The target is a DUF3788 family protein from unclassified Bacteroides.

Target sequence: MSENVFLSKDVNPTEELIKANLADNYAQLEEIRKFIDDTFGETLEEWKNYGEKIGWLLKKLYKKRNLFFITVCDGYFNVTFVFGDKAVDSIVDSEISPSLKTALMEARKYAEGRGLSIKVEDDIYLPDIKKLLQIKVNN

Starting minibinder sequence: QLFENIDYQELLMALIIAINAKDYLDDVEENEGEGGDDDDDDDDIAKKKAIYKSEYHYLKRIIDKVLKEDDHQ

The predicted pose of the binder on its target:
């Protein structure tokens, strides 16, 4: 059951539609974008539709690396990171919220690492996301 | 059948992992012969490529089967 509001390949995610669907939490997306621009400089955003069951995903790219993936939902969005083992070690040693550390340690391990998905429905996890971005880039 | 009840969140994560692996493989192949940035080790790169290729292939097969949706031609 998809939470993604952008399922149809015939409806491109415009900034106006993103803002309308995120409502108050569009400000959180803008703060993340601003942090990335201020901290890392040149990055790219790519939207791609992965079929009607998955819908549109936004890829945030830095030097051809996927920093994270965003799924836009009704009133919130999910940020998903993929971390290798060195990044996981760094996260465990960091000031990241314990709930996120627990989620990461319980995540399914894939060969290239494990994923951490963060629901952004307020500003509580914004500081964590900023720290995770720095850890992702450094590893 | 076997994959009829795969959870959406598990499918989404598997897809994201597969995309991440594919993008890494594409990037490494485009930069072959120039060396990697920084402290790349050739043995580590070769191991990583082999692992990622195997996992990408496996995950892609599962994802394609589910998303292909066996529409029953």
């Amino acid at each position: 059951m998809s939470e993604n509001v952008f399922l149809s390949k015939d409806v491109n995610p415009t900034e106006e539609l993103i803002k309308a669907n995120l409502a108050d939490n569009y400000a959180q997306l803008e703060e993340i974008r601003k942090f990335i621009d201020d901290t890392f400089g040149e990055t790219l955003e790519e939207w791609k539709n992965y079929g009607e069951k998955i819908g549109w995903l936004l890829k945030k790219l830095y030097k051809k690396r996927n920093l994270f993936f965003i799924t836009v939902c009704d009133g919130y969005f999910n940020v998903t990171f993929v971390f290798g083992d060195k990044a996981v070690d760094s996260i465990v040693d960091s000031e990241i919220s314990p709930s996120l550390k627990t989620a990461l340690m319980e995540a399914r391990k894939y060969a290239e690492g494990r994923g951490l998905s963060i629901k952004v429905e307020d500003d509580i996890y914004l500081p964590d996301i900023k720290k995770l971005l720095q850890i992702k880039v450094n590893n | 059948q076997l994959f009829e009840n795969i959870d959406y969140q598990e499918l989404l994560m598997a897809l994201i992992i597969a995309i991440n692996a594919k993008d890494y493989l594409d990037d490494v192949e485009e930069n072959e012969g120039e060396g990697g940035d920084d402290d790349d080790d050739d043995d580590d790169i070769a191991k990583k490529k082999a692992i990622y290729k195997s996992e990408y292939h496996y995950l892609k097969r599962i994802i394609d089967k589910v998303l292909k949706e066996d529409d029953h031609q």

All structures and outcomes described here are computed predictions, and none has been measured in an experiment.

In the starting binder, Leu15 rests against the target's Tyr50 and Ile54, and Leu67 against its Lys53. Is it true that L15A with L67Q would impair predicted recognition?

Not true; predicted recognition improves greatly, and this variant becomes the baseline. Ala15 still meets target Ile54, while Gln67 hydrogen-bonds to the backbone of target Tyr50, Glu52, Lys53 and Ile54. An amide can satisfy a loop's exposed backbone as leucine cannot, which probably helps, though this round does not separate the two substitutions.

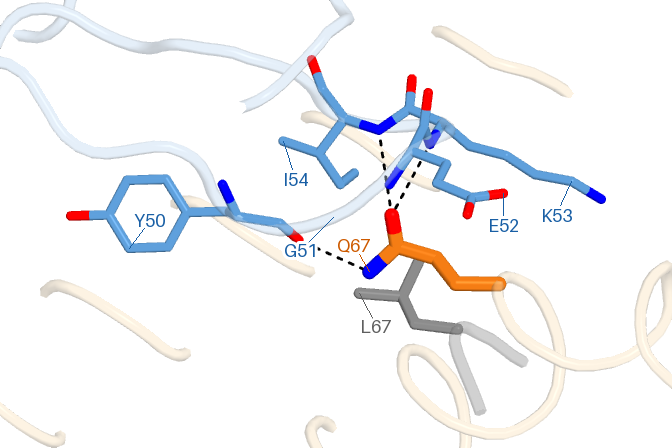
L67Q beside target Tyr50 through Ile54, with the old side chain gray, the new one orange and target residues blue. These views use one predicted model apiece and draw its polar contacts as dashes; only those that persist from model to model count as bonds in the text.

Binder Gln1 grazes target Arg108, and binder Ile17 sits against target Val82, Tyr110 and Glu112. Is Q1R with I17G a gain, a loss or neutral for predicted binding?

A loss, so the baseline stays. Arg1 finds no stable partner, and Gly17 only brushes target Tyr110. Removing a hydrophobic side chain from the interface is the likely cost, and glycine may also loosen the first helix.

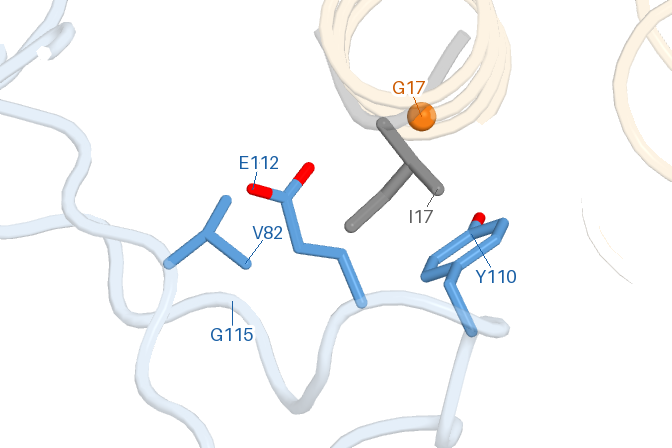
I17G with target Val82, Tyr110, Glu112 and Gly115.

Binder Ala21 lightly touches target Glu112, while binder Gln67 bonds to the target loop from Tyr50 to Ile54. Does A21Y with Q67L improve predicted binding?

No, predicted binding is much worse. Tyr21 leans on target Glu112, but Leu67 has no lasting contact, and binder Asn20 and Tyr52 lose interactions with that glutamate. The result fits an important role for Gln67's hydrogen bonds, although the bulky tyrosine may share the blame.

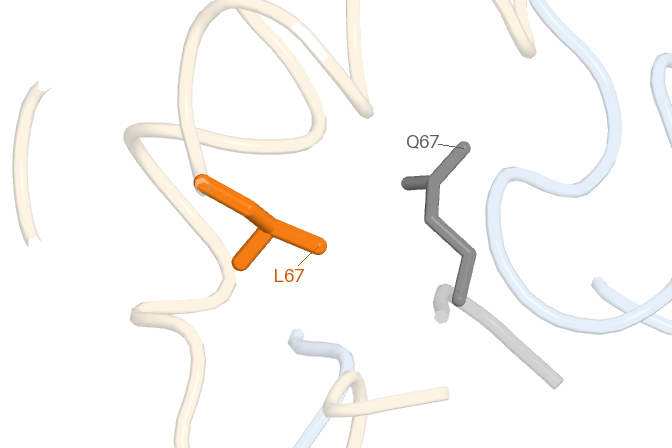
Q67L, with the old binder overlaid on the new pose and no target residue near enough to draw.

Binder Gln9 skims target Glu3. Binder Glu55 lies against target Tyr110 and Ala111 and bonds to the latter's backbone, close to the like-charged target Glu112. Would Q9K with E55K impair modelled recognition?

Yes, severely. Lys9 forms a salt bridge with target Glu3, and Lys55 touches target Ala111 and Glu112, but the backbone hydrogen bond is gone and nearby packing shifts. Those changes may outweigh the better match of charges.

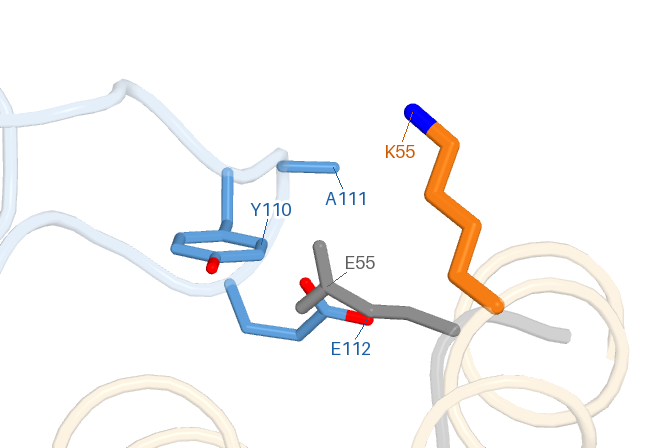
E55K with target Tyr110, Ala111 and Glu112.

In the binder's first helix, Ala14 just reaches target Tyr110, and Asp23 makes a salt bridge with target Lys59 and a hydrogen bond with target Asn66. Should A14G with D23F count as a gain, a loss or neutral for computed binding?

A large loss. Gly14 remains marginal, while Phe23 trades both polar interactions for contact with target Leu61. A nonpolar ring probably suits this polar patch poorly, and glycine may weaken the helix too.

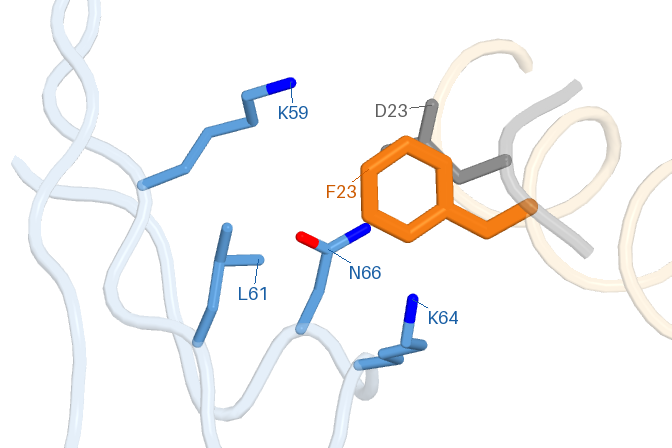
D23F with target Lys59, Leu61, Lys64 and Asn66.

From the binder's second helix, Glu55 bonds to the backbone of target Ala111, and Gln67 to the backbone around target Lys53. Is E55V with Q67N expected to improve binding?

No, it is expected to make binding far worse. Val55 touches target Ala111 without a hydrogen bond, and Asn67 only grazes its loop. Asparagine keeps the amide but is one carbon shorter, so reach may matter as well as chemistry. Either substitution could account for the decline.

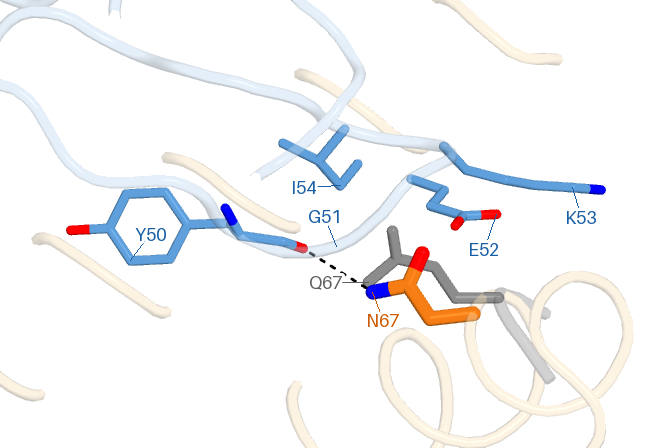
Q67N beside target Tyr50 through Ile54.

Binder Leu11 lies along target Lys53 and Ile54, and binder Ala14 has faint contact with target Tyr110. Is it true that L11E with A14F would impair predicted recognition?

True, and by a wide margin. Glu11 keeps both neighbours and adds a salt bridge to target Lys53, while Phe14 meets target Arg108 and Tyr110. These new contacts do not explain the result. The cost may lie elsewhere, since binder Leu12 leaves target Leu57 and binder Gln67 loses its bond to the backbone of target Glu52.

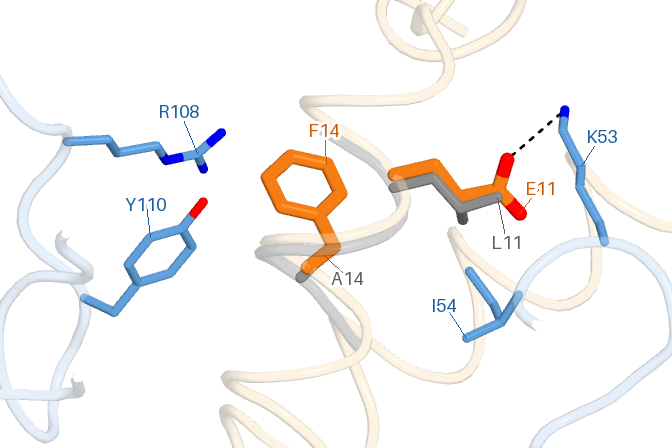
L11E and A14F with target Lys53, Ile54, Arg108 and Tyr110.

Binder Tyr8 touches and hydrogen-bonds to target Ser2, while binder Glu55 engages target Tyr110 and Ala111. Is Y8E with E55S a gain, a loss or neutral for modelled binding?

A loss. Glu8 contacts target Met1 and the backbone of target Ser2. Ser55 bonds to target Glu112 but gives up glutamate's packing and backbone bond. Serine may be too short for that job, and losing the aromatic ring at position 8 may also count.

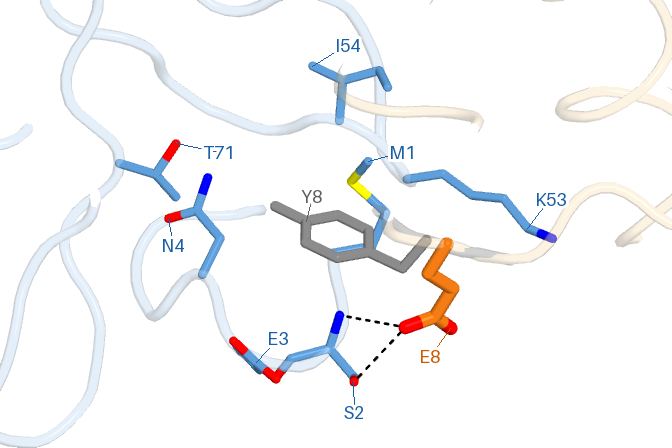
Y8E with target Met1 through Asn4, Lys53, Ile54 and Thr71.

Binder Ala14 sits at the edge of target Tyr110, and binder Tyr52 rests on target Glu112. Does A14Y with Y52R improve predicted binding?

Yes, and both substitutions join the baseline. Tyr14 settles against target Tyr110, while Arg52 contacts target Ala111 and forms a salt bridge with target Glu112. Binder Tyr8 also gains hydrogen bonds to target Asn4 and the backbone of target Ile54. Aromatic packing and charge pairing could both help, though phenylalanine at position 14 also reached Tyr110 in a variant that fared badly.

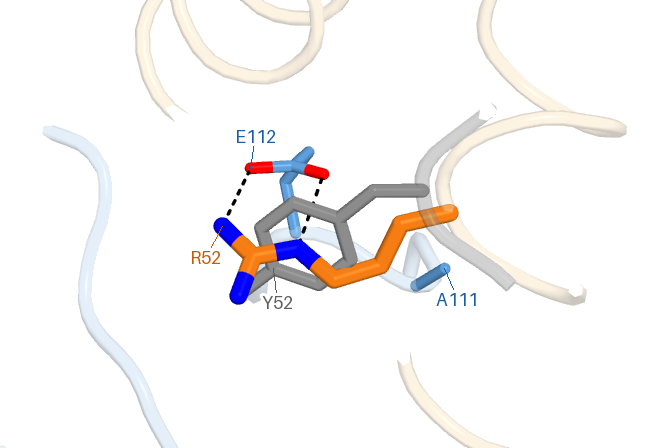
Y52R with target Ala111 and Glu112.

Binder Tyr14 now lies against target Tyr110. Binder Asn20 bonds to target Asn66 and touches target Val82 and Glu112. Would Y14S with N20A impair computed recognition?

It would, so the baseline holds. Ser14 scarcely reaches target Tyr110, Ala20 keeps only target Glu112, and binder Tyr8 returns to bonding with target Ser2. The smaller side chains probably leave the interface less well filled.

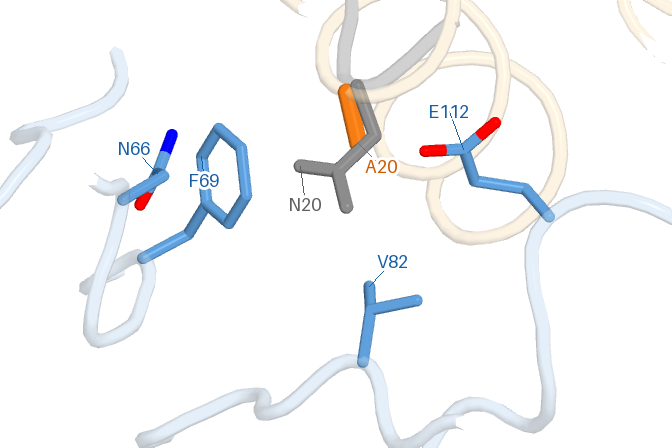
N20A with target Asn66, Phe69, Val82 and Glu112.

Asn5, in a binder loop, has no regular target partner, whereas binder Ile17 meets target Val82, Tyr110 and Glu112. Is N5L with I17M a gain, a loss or neutral for predicted binding?

Neutral, and neither substitution is kept. Leu5 stays out of contact, and Met17 retains isoleucine's partners while adding target Arg114. The site appears to accept another sizeable hydrophobic residue without rewarding the extra reach.

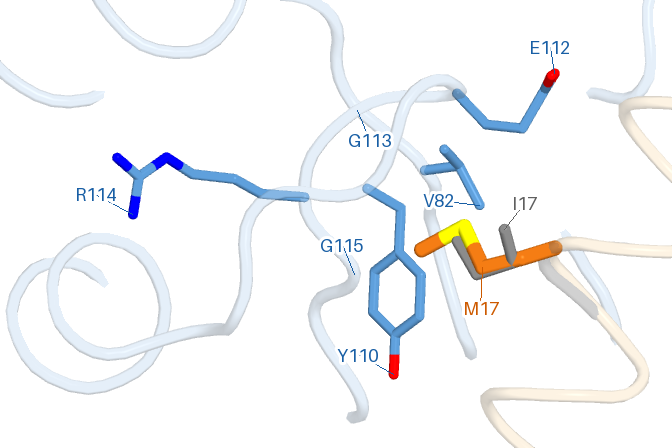
I17M with target Val82, Tyr110 and Glu112 through Gly115.

Binder Ile17 and Asn20 both touch target Val82 and Glu112, and Asn20 also bonds to target Asn66. Does I17M with N20L improve modelled binding?

No, it is roughly neutral, and the baseline is unchanged. Met17 contacts target Val82 and Tyr110, while Leu20 fits among target Asn66, Phe69, Val82 and Glu112. Added nonpolar contact may offset the hydrogen bonds to Asn66 lost from binder positions 20 and 23.

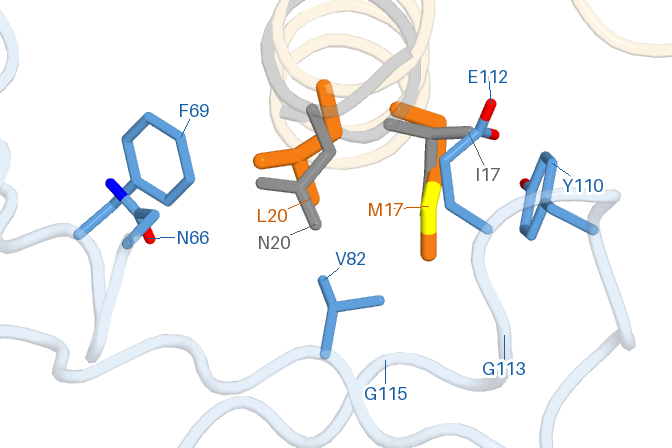
N20L and I17M among target residues including Asn66, Phe69, Val82, Tyr110 and Glu112.

Binder Tyr24 and Tyr58, one on each helix, make no consistent contact with the target. Is it true that Y24W with Y58E would impair predicted recognition?

Not true; predicted recognition stays about level, and the pair is not carried forward. Trp24 and Glu58 do not engage the target either, which probably explains the tolerance despite some contacts lost elsewhere.

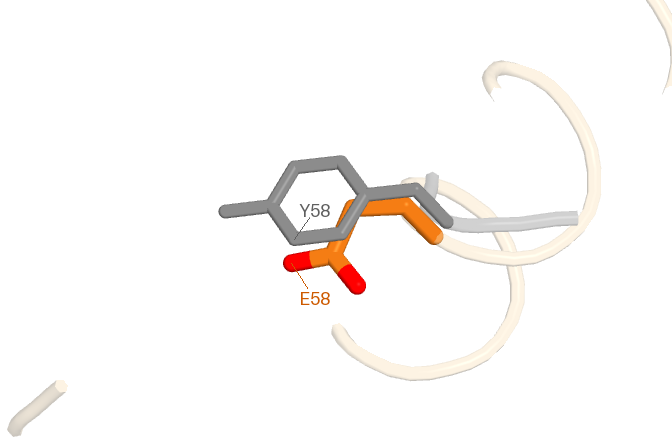
Y58E, with no target residue near enough to draw.

Binder Leu11 covers target Lys53 and Ile54, and binder Arg52 touches target Ala111 and pairs with target Glu112. Is L11A with R52G a gain, a loss or neutral for computed binding?

A large loss. Neither Ala11 nor Gly52 keeps hold of the target, and binder Tyr8 loses its bonds to target Asn4 and Ile54. Removing hydrophobic packing and a salt bridge together is the likely cause, with the share of each unknown.

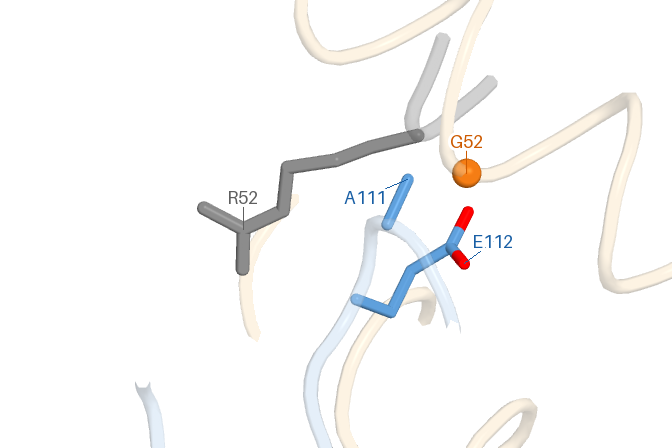
R52G with target Ala111 and Glu112.

Binder Ile51 brushes target Ala111, and Glu69, in the binder's tail, grazes target Lys53. Is I51V with E69S expected to improve binding?

No, expected binding is about the same, so the baseline stands. Val51 and Ser69 keep the same glancing contacts, suggesting that neither the extra carbon nor the negative charge contributes much at these edges.

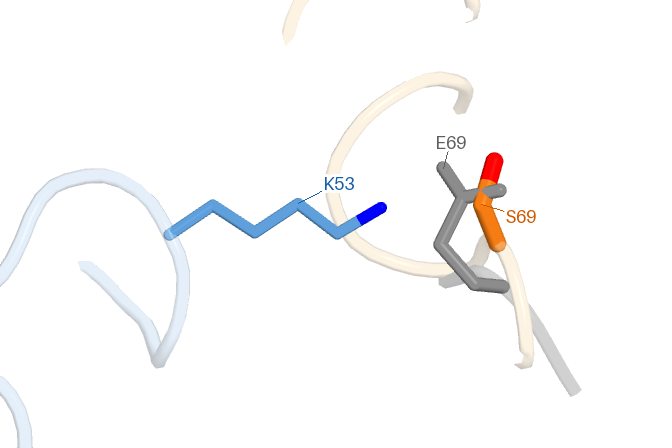
E69S with target Lys53.

Binder Asp23 pairs with target Lys59 and Asn66, while binder Glu55 touches target Tyr110 and bonds to the backbone of target Ala111 and Glu112. Would D23M with E55A impair modelled recognition?

Yes, greatly. Met23 merely rests on target Asn66, and Ala55 has no stable contact. Binder Asn20 also loses its bond to target Asn66, and binder Leu59 parts from target Tyr110. Nonpolar side chains probably cannot replace the polar links these carboxylates supply.

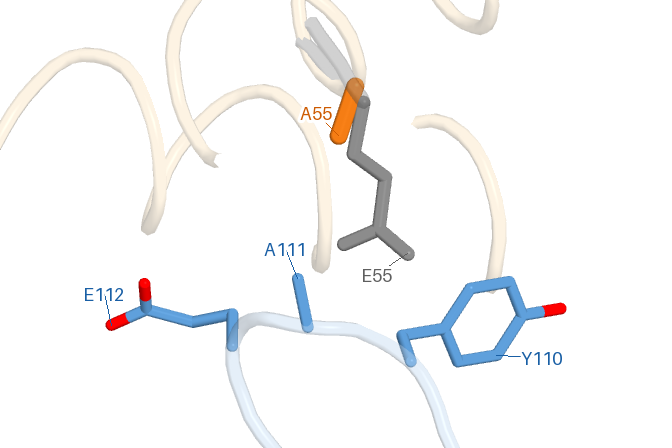
E55A with target Tyr110, Ala111 and Glu112.

The best design overall carries A14Y, L15A, Y52R and L67Q. It is predicted to bind far better than the starting binder, and its interface is modelled with confidence.

Final sequence: QLFENIDYQELLMYAIIAINAKDYLDDVEENEGEGGDDDDDDDDIAKKKAIRKSEYHYLKRIIDKVQKEDDHQ

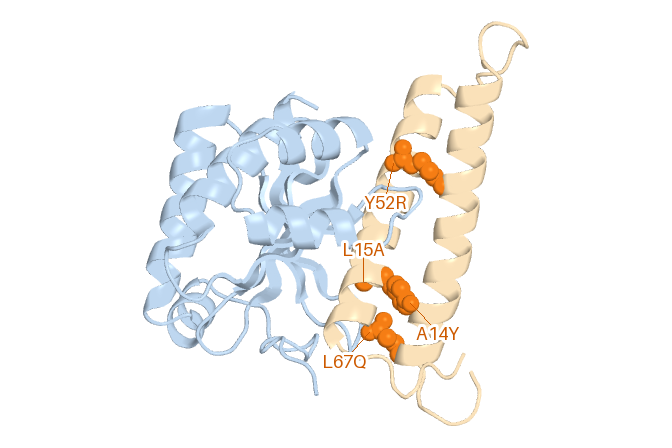
The final complex, with the target pale blue, the binder pale orange and side chains that differ from the start as orange spheres.

The predictions favor a binder whose first helix presents a broad hydrophobic face. Binder Leu11 and Ala15 meet target Ile54, binder Leu12 meets target Leu57, and binder Met13, Ile16 and Ile19 spread over target Thr80, Phe69 and Tyr50. Position 17 suits isoleucine or methionine against target Val82 and Tyr110, and position 20 accepts asparagine or leucine. Binder Tyr8 and Tyr14 add aromatic contact.

Around that face, the predictions favor polar side chains of suitable reach: Gln67 for the backbone of the target's Tyr50 to Ile54 loop, Asp23 for target Lys59 and Asn66, Arg52 for target Glu112, and Glu55 for the backbone at target Ala111, despite the neighbouring like charge. Because the substitutions come in pairs, these individual preferences are inferences. Changes at binder positions 5, 24, 51, 58 and 69 appear to matter little. The predictions argue against cutting interface residues down to glycine, shrinking or charging Leu11, shortening Gln67, and trading the polar anchors for hydrophobic side chains.